Designing a minibinder against the Holliday junction resolvase RecU

A tryptophan stands out from one of the helices of our binding site, with leucines and an isoleucine nearby and a tyrosine-bearing loop to one side. The site belongs to RecU, a Holliday junction resolvase from an unclassified Mycoplasma, and our binder is a helical protein of 63 residues.

Target sequence: MWVWKKRLNSGLWWELIINQTIRLYQDQKVALIHKLALETKIFKTERAKPFKRVTNALIFARSRADYYGLFQGRFIAFEAKSTIKNSWAVNQIKPHQLKYLLEVEQLGGISFCLVAFLTQTRFFVVPMTFLRQNRQSVYSLVQIEKVACETSLRYPGYLDLLSCVKKLTWHSSD

Starting binder: SLEEKVKELLDEAQKYIRENADKTSDELVARFWDIKVKFAQNPKKFEETIKELEELLEELKKQ

Folding the sequences together gives this model.
């Protein structure tokens, strides 16, 4: 059972659910969302015929959000984070990722953090506008539920994410 | 049907954990997520999933 602690802390279950969700969207042809691949820079190789062996490389922190894609003609970018607590620490998002998501929003894209409270089984789309305007380091579930769009797991195991994303494209113009 | 039974048990377990989050051990939360994700990956394994959910619900209700 100690393996489950690593899974809870790694975000593995959240990632698997999101991957199934974006695959479903692609199959239904309603959104095209991808997970960003790891970037590397190779400094040194040596011959290991018929191949080259990498002897020195840098693995970059990703300079963009983990997920990106297209929905109804709009560029989407987001980070996926999870916690076992009833509060969420914003520093789970690396500073360069946060900056990128804010830039996406400023340029007219749709950007957010998709947050799972695993113990409470509650899930939220937290818009970047909120995070820009509220500079707290930690937010409680109660705070998040007042400002974020709550999404739910649908049978057999995908998120109703796009209903929340649609709301982010609406401005209150009543 | 077996599929309807899975839906009912998943909803029941999720609701129970949500309503009892402060009392529910991390191990039981992890067990729910293991079952949920495994079923999502193989969504026709009704009988195995029903058995796992019934066992989980029994443990949840003992707390």

Every structure and every change in binding here comes from a computer model judging predicted interfaces, with nothing measured.

At the outset, the binder's second helix lies across the target's Trp13, while its first helix reaches the target's Tyr155 and Thr121. Each round mutates the best binder so far, the parent sequence, and is compared with it.

Round 1. Tyrosine in place of Trp33, in the second helix, is predicted to be strongly deleterious. The tryptophan rests against the target's Trp13, Leu118, Phe123 and Leu153. Tyrosine keeps the hydrogen bond to the Leu118 backbone but gives up Phe123 and Leu153. The binder also shifts, and its Glu3 and Leu10 leave the target's Tyr155. In this parent sequence, the larger ring may help hold the orientation.

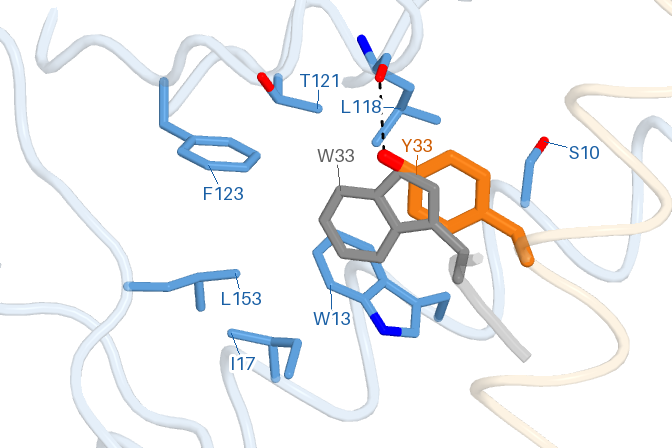
Tyrosine (orange) in place of Trp33 (gray), with target residues including Trp13, Leu118 and Phe123 in blue. Dashes in these pictures mark polar contacts in a single prediction; the text goes by what most predictions agree on, which may be fewer bonds.

Round 2. With isoleucine in place of Val37, a helical turn further along, computed binding goes down. Both side chains touch the target's Trp13, Leu16 and Ile17, so the contacts offer no explanation. Perhaps there is little room for an extra carbon.

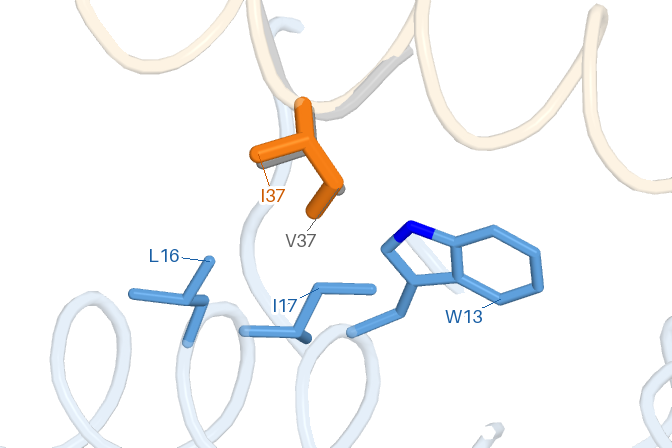
Isoleucine in place of Val37, beside the target's Trp13, Leu16 and Ile17.

Round 3. Lysine in place of Glu4, together with threonine in place of Ala30, gives a far poorer predicted binder. Glu4, in the first helix, has no lasting contact, while Ala30, in the second, nestles among the target's Trp4, Leu8 and Trp13. The mutant cannot be placed reliably on the target. A branched threonine might crowd that spot, but either mutation could be responsible.

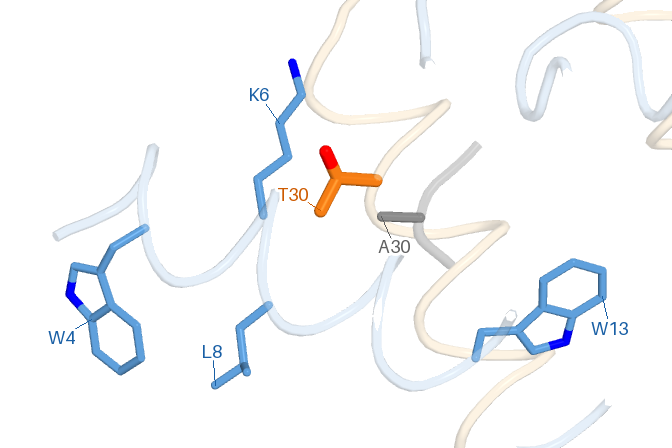
Threonine in place of Ala30, with the target's Trp4, Leu8 and Trp13.

Round 4. Tyrosine in place of Lys36, in the second helix, is predicted to be beneficial. Lysine touches only the target's Leu153, whereas the ring also reaches Ile17 and Gly157, plausibly covering this nonpolar patch better than a flexible, charged chain. Elsewhere, the backbone of the binder's Ala40 gains a hydrogen bond to the target's Gln20. Tyr36 joins the parent sequence.

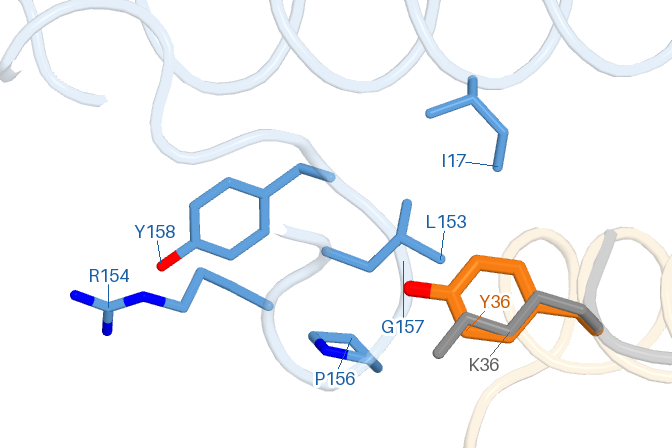
Tyrosine in place of Lys36, among the target's Ile17, Leu153 and Gly157.

Round 5. Lysine in place of Val29, early in the second helix, is expected to hurt. It still meets the target's Leu8 and Thr119, but the binder's Tyr36 loses touch with the target's Ile17. A compact, nonpolar side chain probably suits this spot better than a long, charged one.

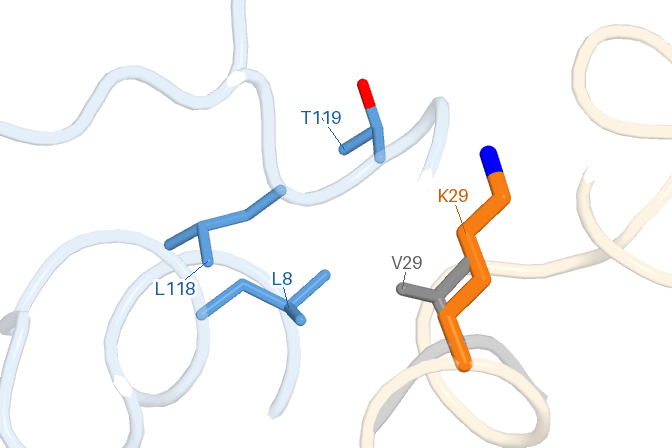
Lysine in place of Val29, near the target's Leu8 and Thr119.

Round 6. Lysine in place of Leu10, in the first helix, is predicted to be neutral. Packing against the target's Tyr155 gives way to a hydrogen bond with the backbone of Pro156, and the binder's Glu3 loses its hydrogen bond to Tyr155. Gains and losses may cancel, and we keep the leucine.

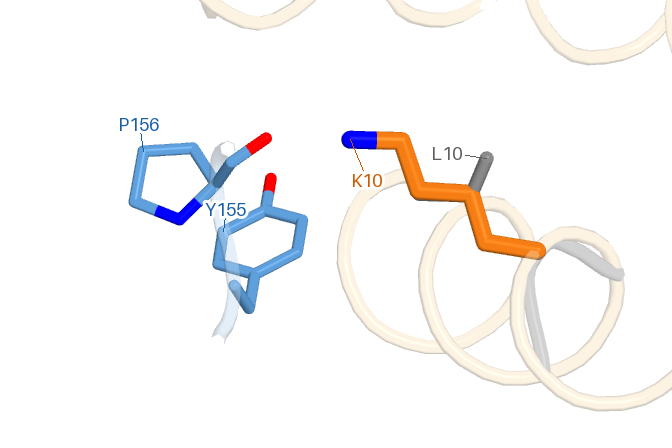
Lysine in place of Leu10, by the target's Tyr155 and Pro156.

Round 7. Now take threonine in place of Val29 and phenylalanine in place of Tyr36, both in the second helix: computed binding drops sharply. Threonine retains the valine's contacts with the target's Leu8 and Thr119. Phenylalanine stays on the target's Leu153 and Gly157 but loses Ile17. The missing hydroxyl at 36, the added polarity at 29, or both could be the cause.

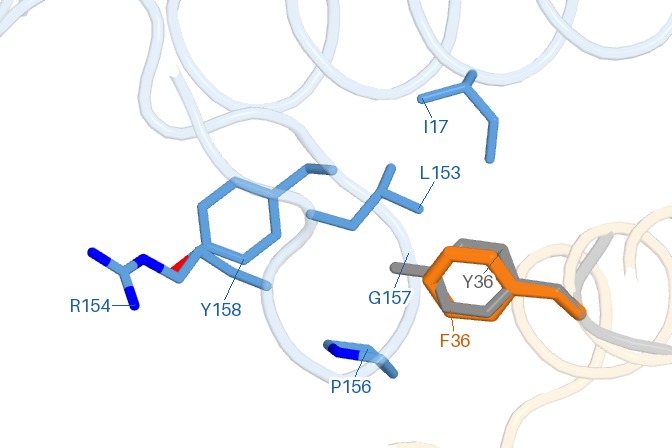
Phenylalanine in place of Tyr36, with the target's Ile17, Leu153 and Gly157.

Round 8. Histidine in place of Phe39, late in the second helix, leaves predicted binding about level. Phenylalanine lies against the target's Tyr155 and Pro156. Histidine lets go of the proline but keeps the tyrosine and hydrogen bonds to it, apparently an even trade. Phe39 stays.

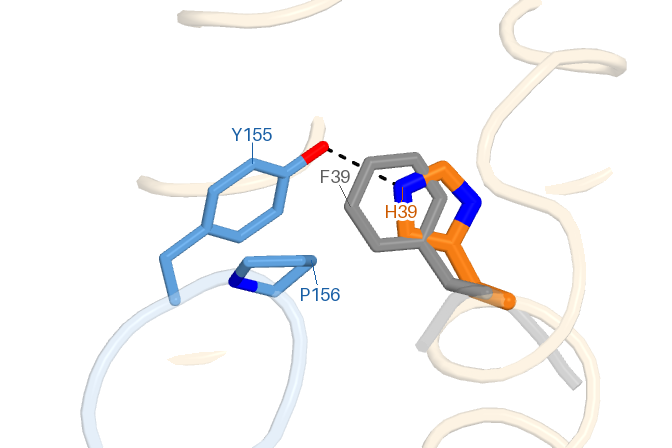
Histidine in place of Phe39, next to the target's Tyr155 and Pro156.

Round 9. A variant with tyrosine in place of Gln14 and lysine in place of Gln41 is predicted to bind worse. Gln14, in the first helix, hydrogen bonds with the target's Thr121. Tyrosine trades that bonding for the backbone of Leu153 and spreads over Phe123 and Ser152. In the second helix, Gln41 only grazes the target's Leu16 and Gln20, while lysine settles against Leu16. Broader contact is no guarantee of improvement, though we cannot assign the loss to either mutation.

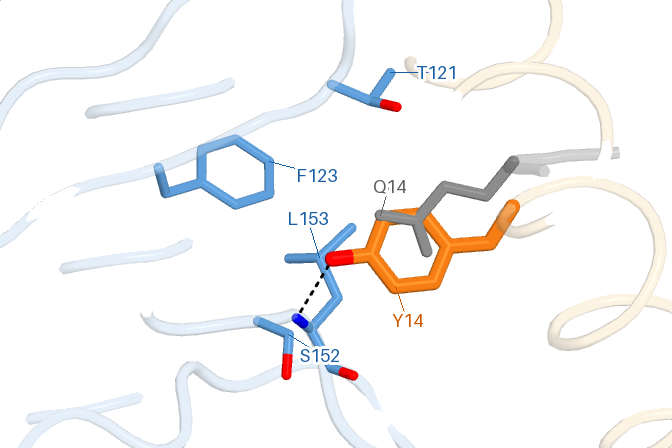
Tyrosine in place of Gln14, with the target's Thr121, Phe123, Ser152 and Leu153.

Round 10. Histidine in place of Gln14, combined with glutamate in place of Trp33, is predicted to bind far worse. No dependable arrangement of the complex emerges. In the parent sequence, Gln14 bonds to the target's Thr121, and Trp33 sits among its Trp13, Leu118 and Phe123. Burying a negative charge there would probably be costly, but the histidine may contribute too.

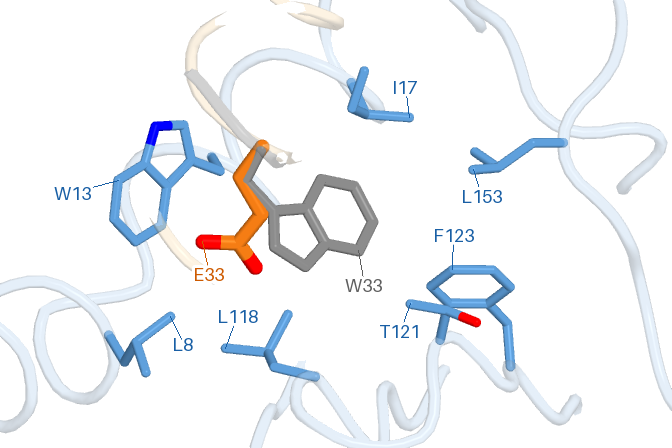
Glutamate in place of Trp33, laid onto the parent sequence's pose beside the target's Trp13, Leu118 and Phe123.

Round 11. Leucine in place of Phe32, in the second helix, is expected to hurt badly. Phenylalanine merely brushes the target's Thr121, and leucine makes no consistent contact, which hardly explains so large an effect. However, the binder's Gln14 loses its packing on Thr121 and a hydrogen bond to that residue's backbone. The ring may therefore support the binder's own structure.

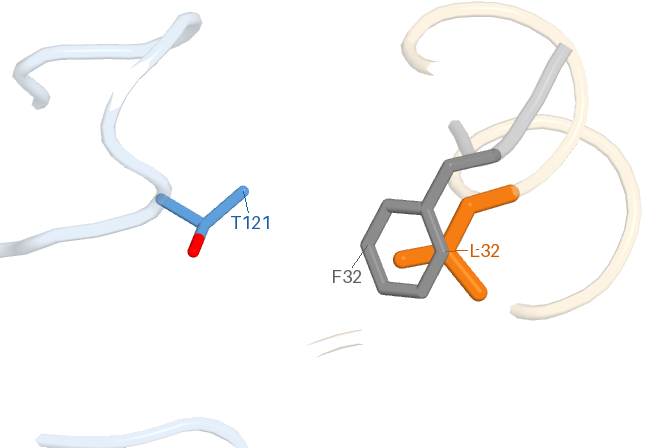
Leucine in place of Phe32, near the target's Thr121.

Round 12. Tyrosine in place of Trp33, this time with methionine in place of Ala40, makes a better predicted binder. Tyrosine again loses the target's Phe123 and Leu153, but it keeps Trp13, Thr121 and both its packing and backbone bond with Leu118, and it adds Leu8. At the end of the second helix, alanine touches the target's Gly157 and bonds through its backbone to Gln20; methionine stretches across Ile17, Gln20 and Gly157. Unlike round 1, Tyr36 is also present, so we cannot credit methionine alone. Both mutations enter the parent sequence.

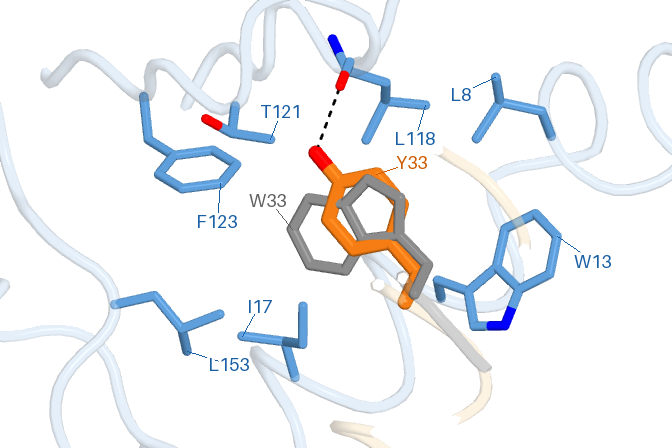
Tyrosine in place of Trp33, with the target's Leu8, Trp13, Leu118 and Thr121.

Round 13. With glutamate in place of Tyr36, computed binding falls steeply. In this parent sequence, the tyrosine covers the target's Leu153 and Gly157 and hydrogen bonds to the backbone of Arg154 and Tyr155. Glutamate engages the target's Trp13 instead, and the binder moves, its Glu3 and Val6 coming away from Tyr155. This suggests that the ring and its hydroxyl fasten the binder to the target's loop.

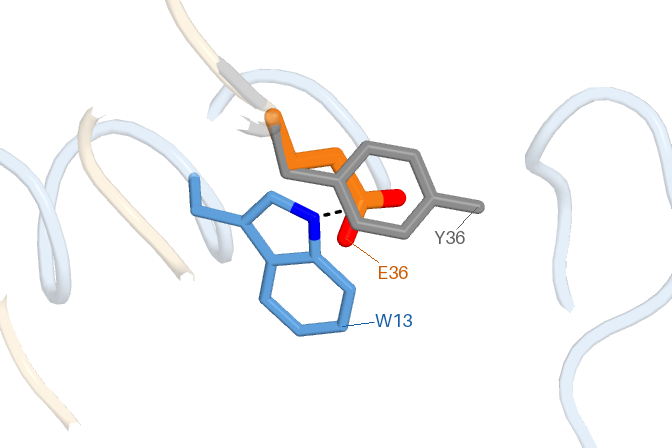
Glutamate in place of Tyr36, by the target's Trp13, with the old binder laid onto the new pose.

Round 14. Alanine in place of Glu3, at the start of the first helix, is predicted to make little difference. Glutamate leans on the target's Tyr155 and hydrogen bonds to it, while alanine scarcely reaches it. Such a peripheral bond may be worth little when water can substitute. The parent sequence stands.

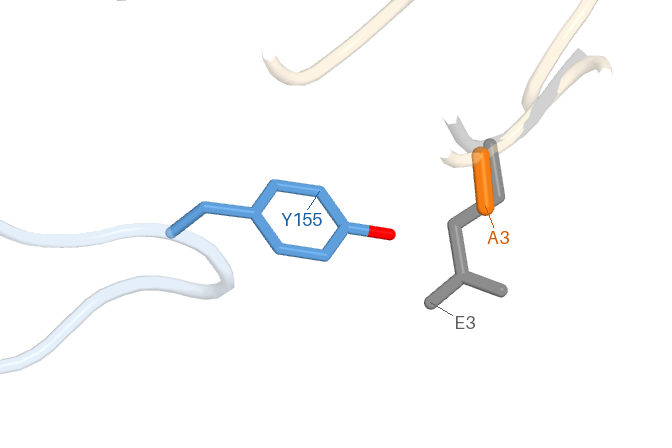
Alanine in place of Glu3, near the target's Tyr155.

Round 15. Valine in place of Ala21 and glutamine in place of Phe39 are together predicted to be neutral. In the loop between the binder's helices, valine touches the target's Gln120 just as alanine does. Glutamine exchanges packing on the target's Tyr155 and Pro156 for a bond to the proline's backbone, while the binder's Pro43 picks up Tyr155, perhaps compensating. Neither mutation is kept.

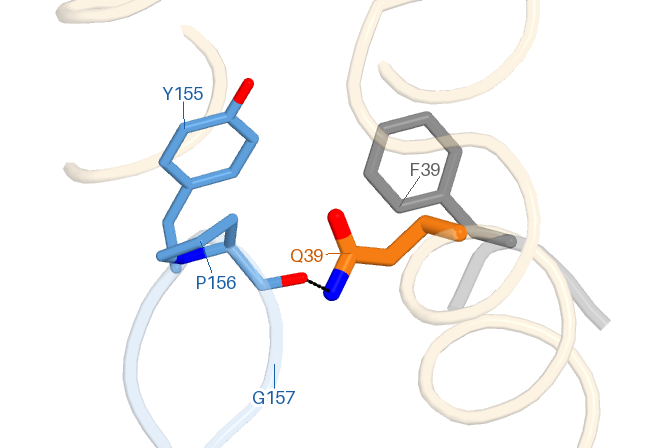
Glutamine in place of Phe39, with the target's Tyr155, Pro156 and Gly157.

Round 16. Given tryptophan in place of Phe39, the design is predicted to bind about as well as before. The larger ring keeps the target's Tyr155 and Pro156 and adds a hydrogen bond to the Pro156 backbone. This position seems to accept varied side chains without rewarding any we have tried, so phenylalanine remains.

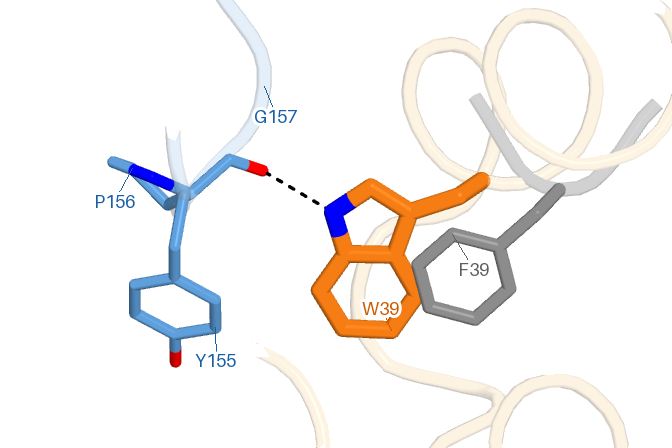
Tryptophan in place of Phe39, against the target's Tyr155 and Pro156.

Round 17. Alanine in place of Glu27, near the start of the second helix, leaves computed binding essentially unchanged. Both residues touch the target's Trp4, suggesting that the contact needs neither length nor charge. We stay with glutamate.

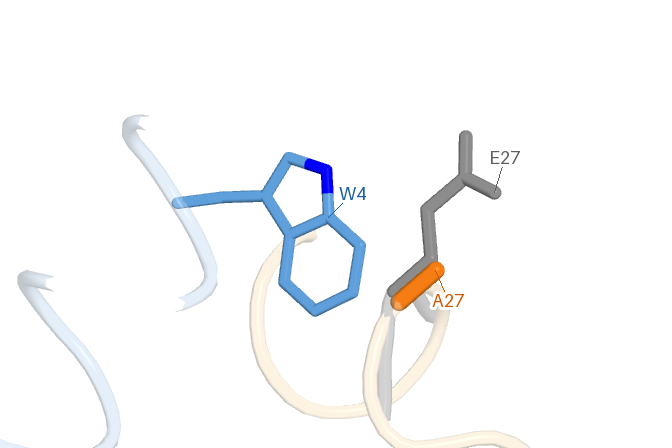
Alanine in place of Glu27, beside the target's Trp4.

Round 18. Glutamine in place of Leu10, in the first helix, is expected to help. Both side chains lie against the target's Tyr155, so the contacts do not explain the gain. Glutamine may suit a partly exposed edge by being polar while preserving the packing that lysine lost in round 6. Gln10 joins the parent sequence.

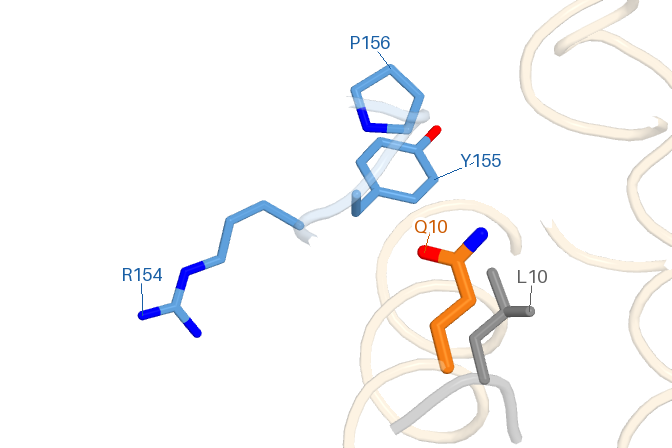
Glutamine in place of Leu10, with the target's Arg154, Tyr155 and Pro156.

Round 19. Glutamate in place of Asp26, along with glutamine in place of Tyr33, is predicted to be neutral. At the start of the second helix, glutamate keeps the target's Trp4 and Leu8 and adds Thr119, but loses the salt bridge to Lys5. Glutamine holds only the target's Trp13, giving up Leu8, Leu118 and Thr121. The contacts do not explain why this costs so little, but a ring at 33 appears dispensable in this setting. Neither mutation is kept.

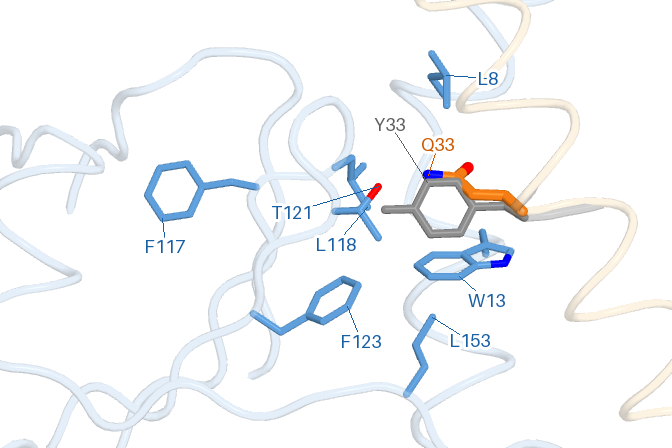
Glutamine in place of Tyr33, with the target's Leu8, Trp13, Leu118 and Thr121.

The best design overall is the one from round 18, carrying Gln10, Tyr33, Tyr36 and Met40. It is predicted to bind far better than the starting binder, and its interface is modelled with confidence.

Final binder: SLEEKVKELQDEAQKYIRENADKTSDELVARFYDIYVKFMQNPKKFEETIKELEELLEELKKQ

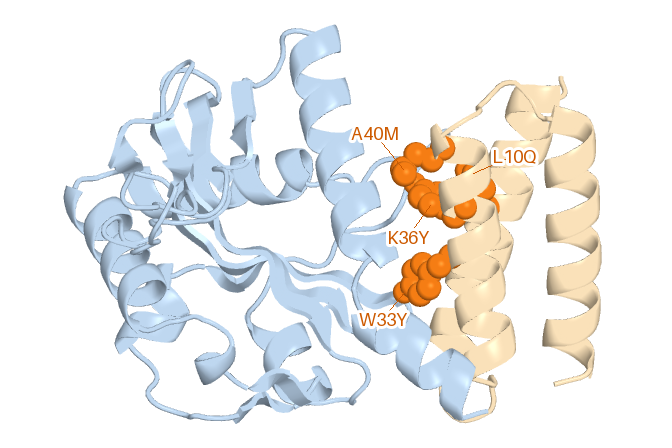
The final complex, with the target pale blue, the binder pale orange and the side chains that differ from the start as orange spheres.

So what does this target want? The predictions favor a helix laid over its Trp13, Leu16 and Ile17 and fastened to its loop from Leu153 to Tyr158. The clearest preference is for tyrosine at binder position 36, offering a ring for packing and a hydroxyl for the loop's backbone. Around it, they favor compact valines at 29 and 37 and phenylalanine at 32, probably as internal support. Position 33 depends on context: tryptophan is preferred at first, while tyrosine does well alongside Tyr36 and a long, nonpolar methionine at 40. Beside the target's Tyr155, glutamine is favored at binder position 10, whereas 3 and 39 are tolerant, as is 27 beside the target's Trp4.

The predictions argue against lysine at 29, a charged side chain at 36, leucine at 32 and isoleucine at 37. On the weaker evidence of paired mutations, they also favor keeping Ala30 small, retaining Gln14 and avoiding an acid at 33.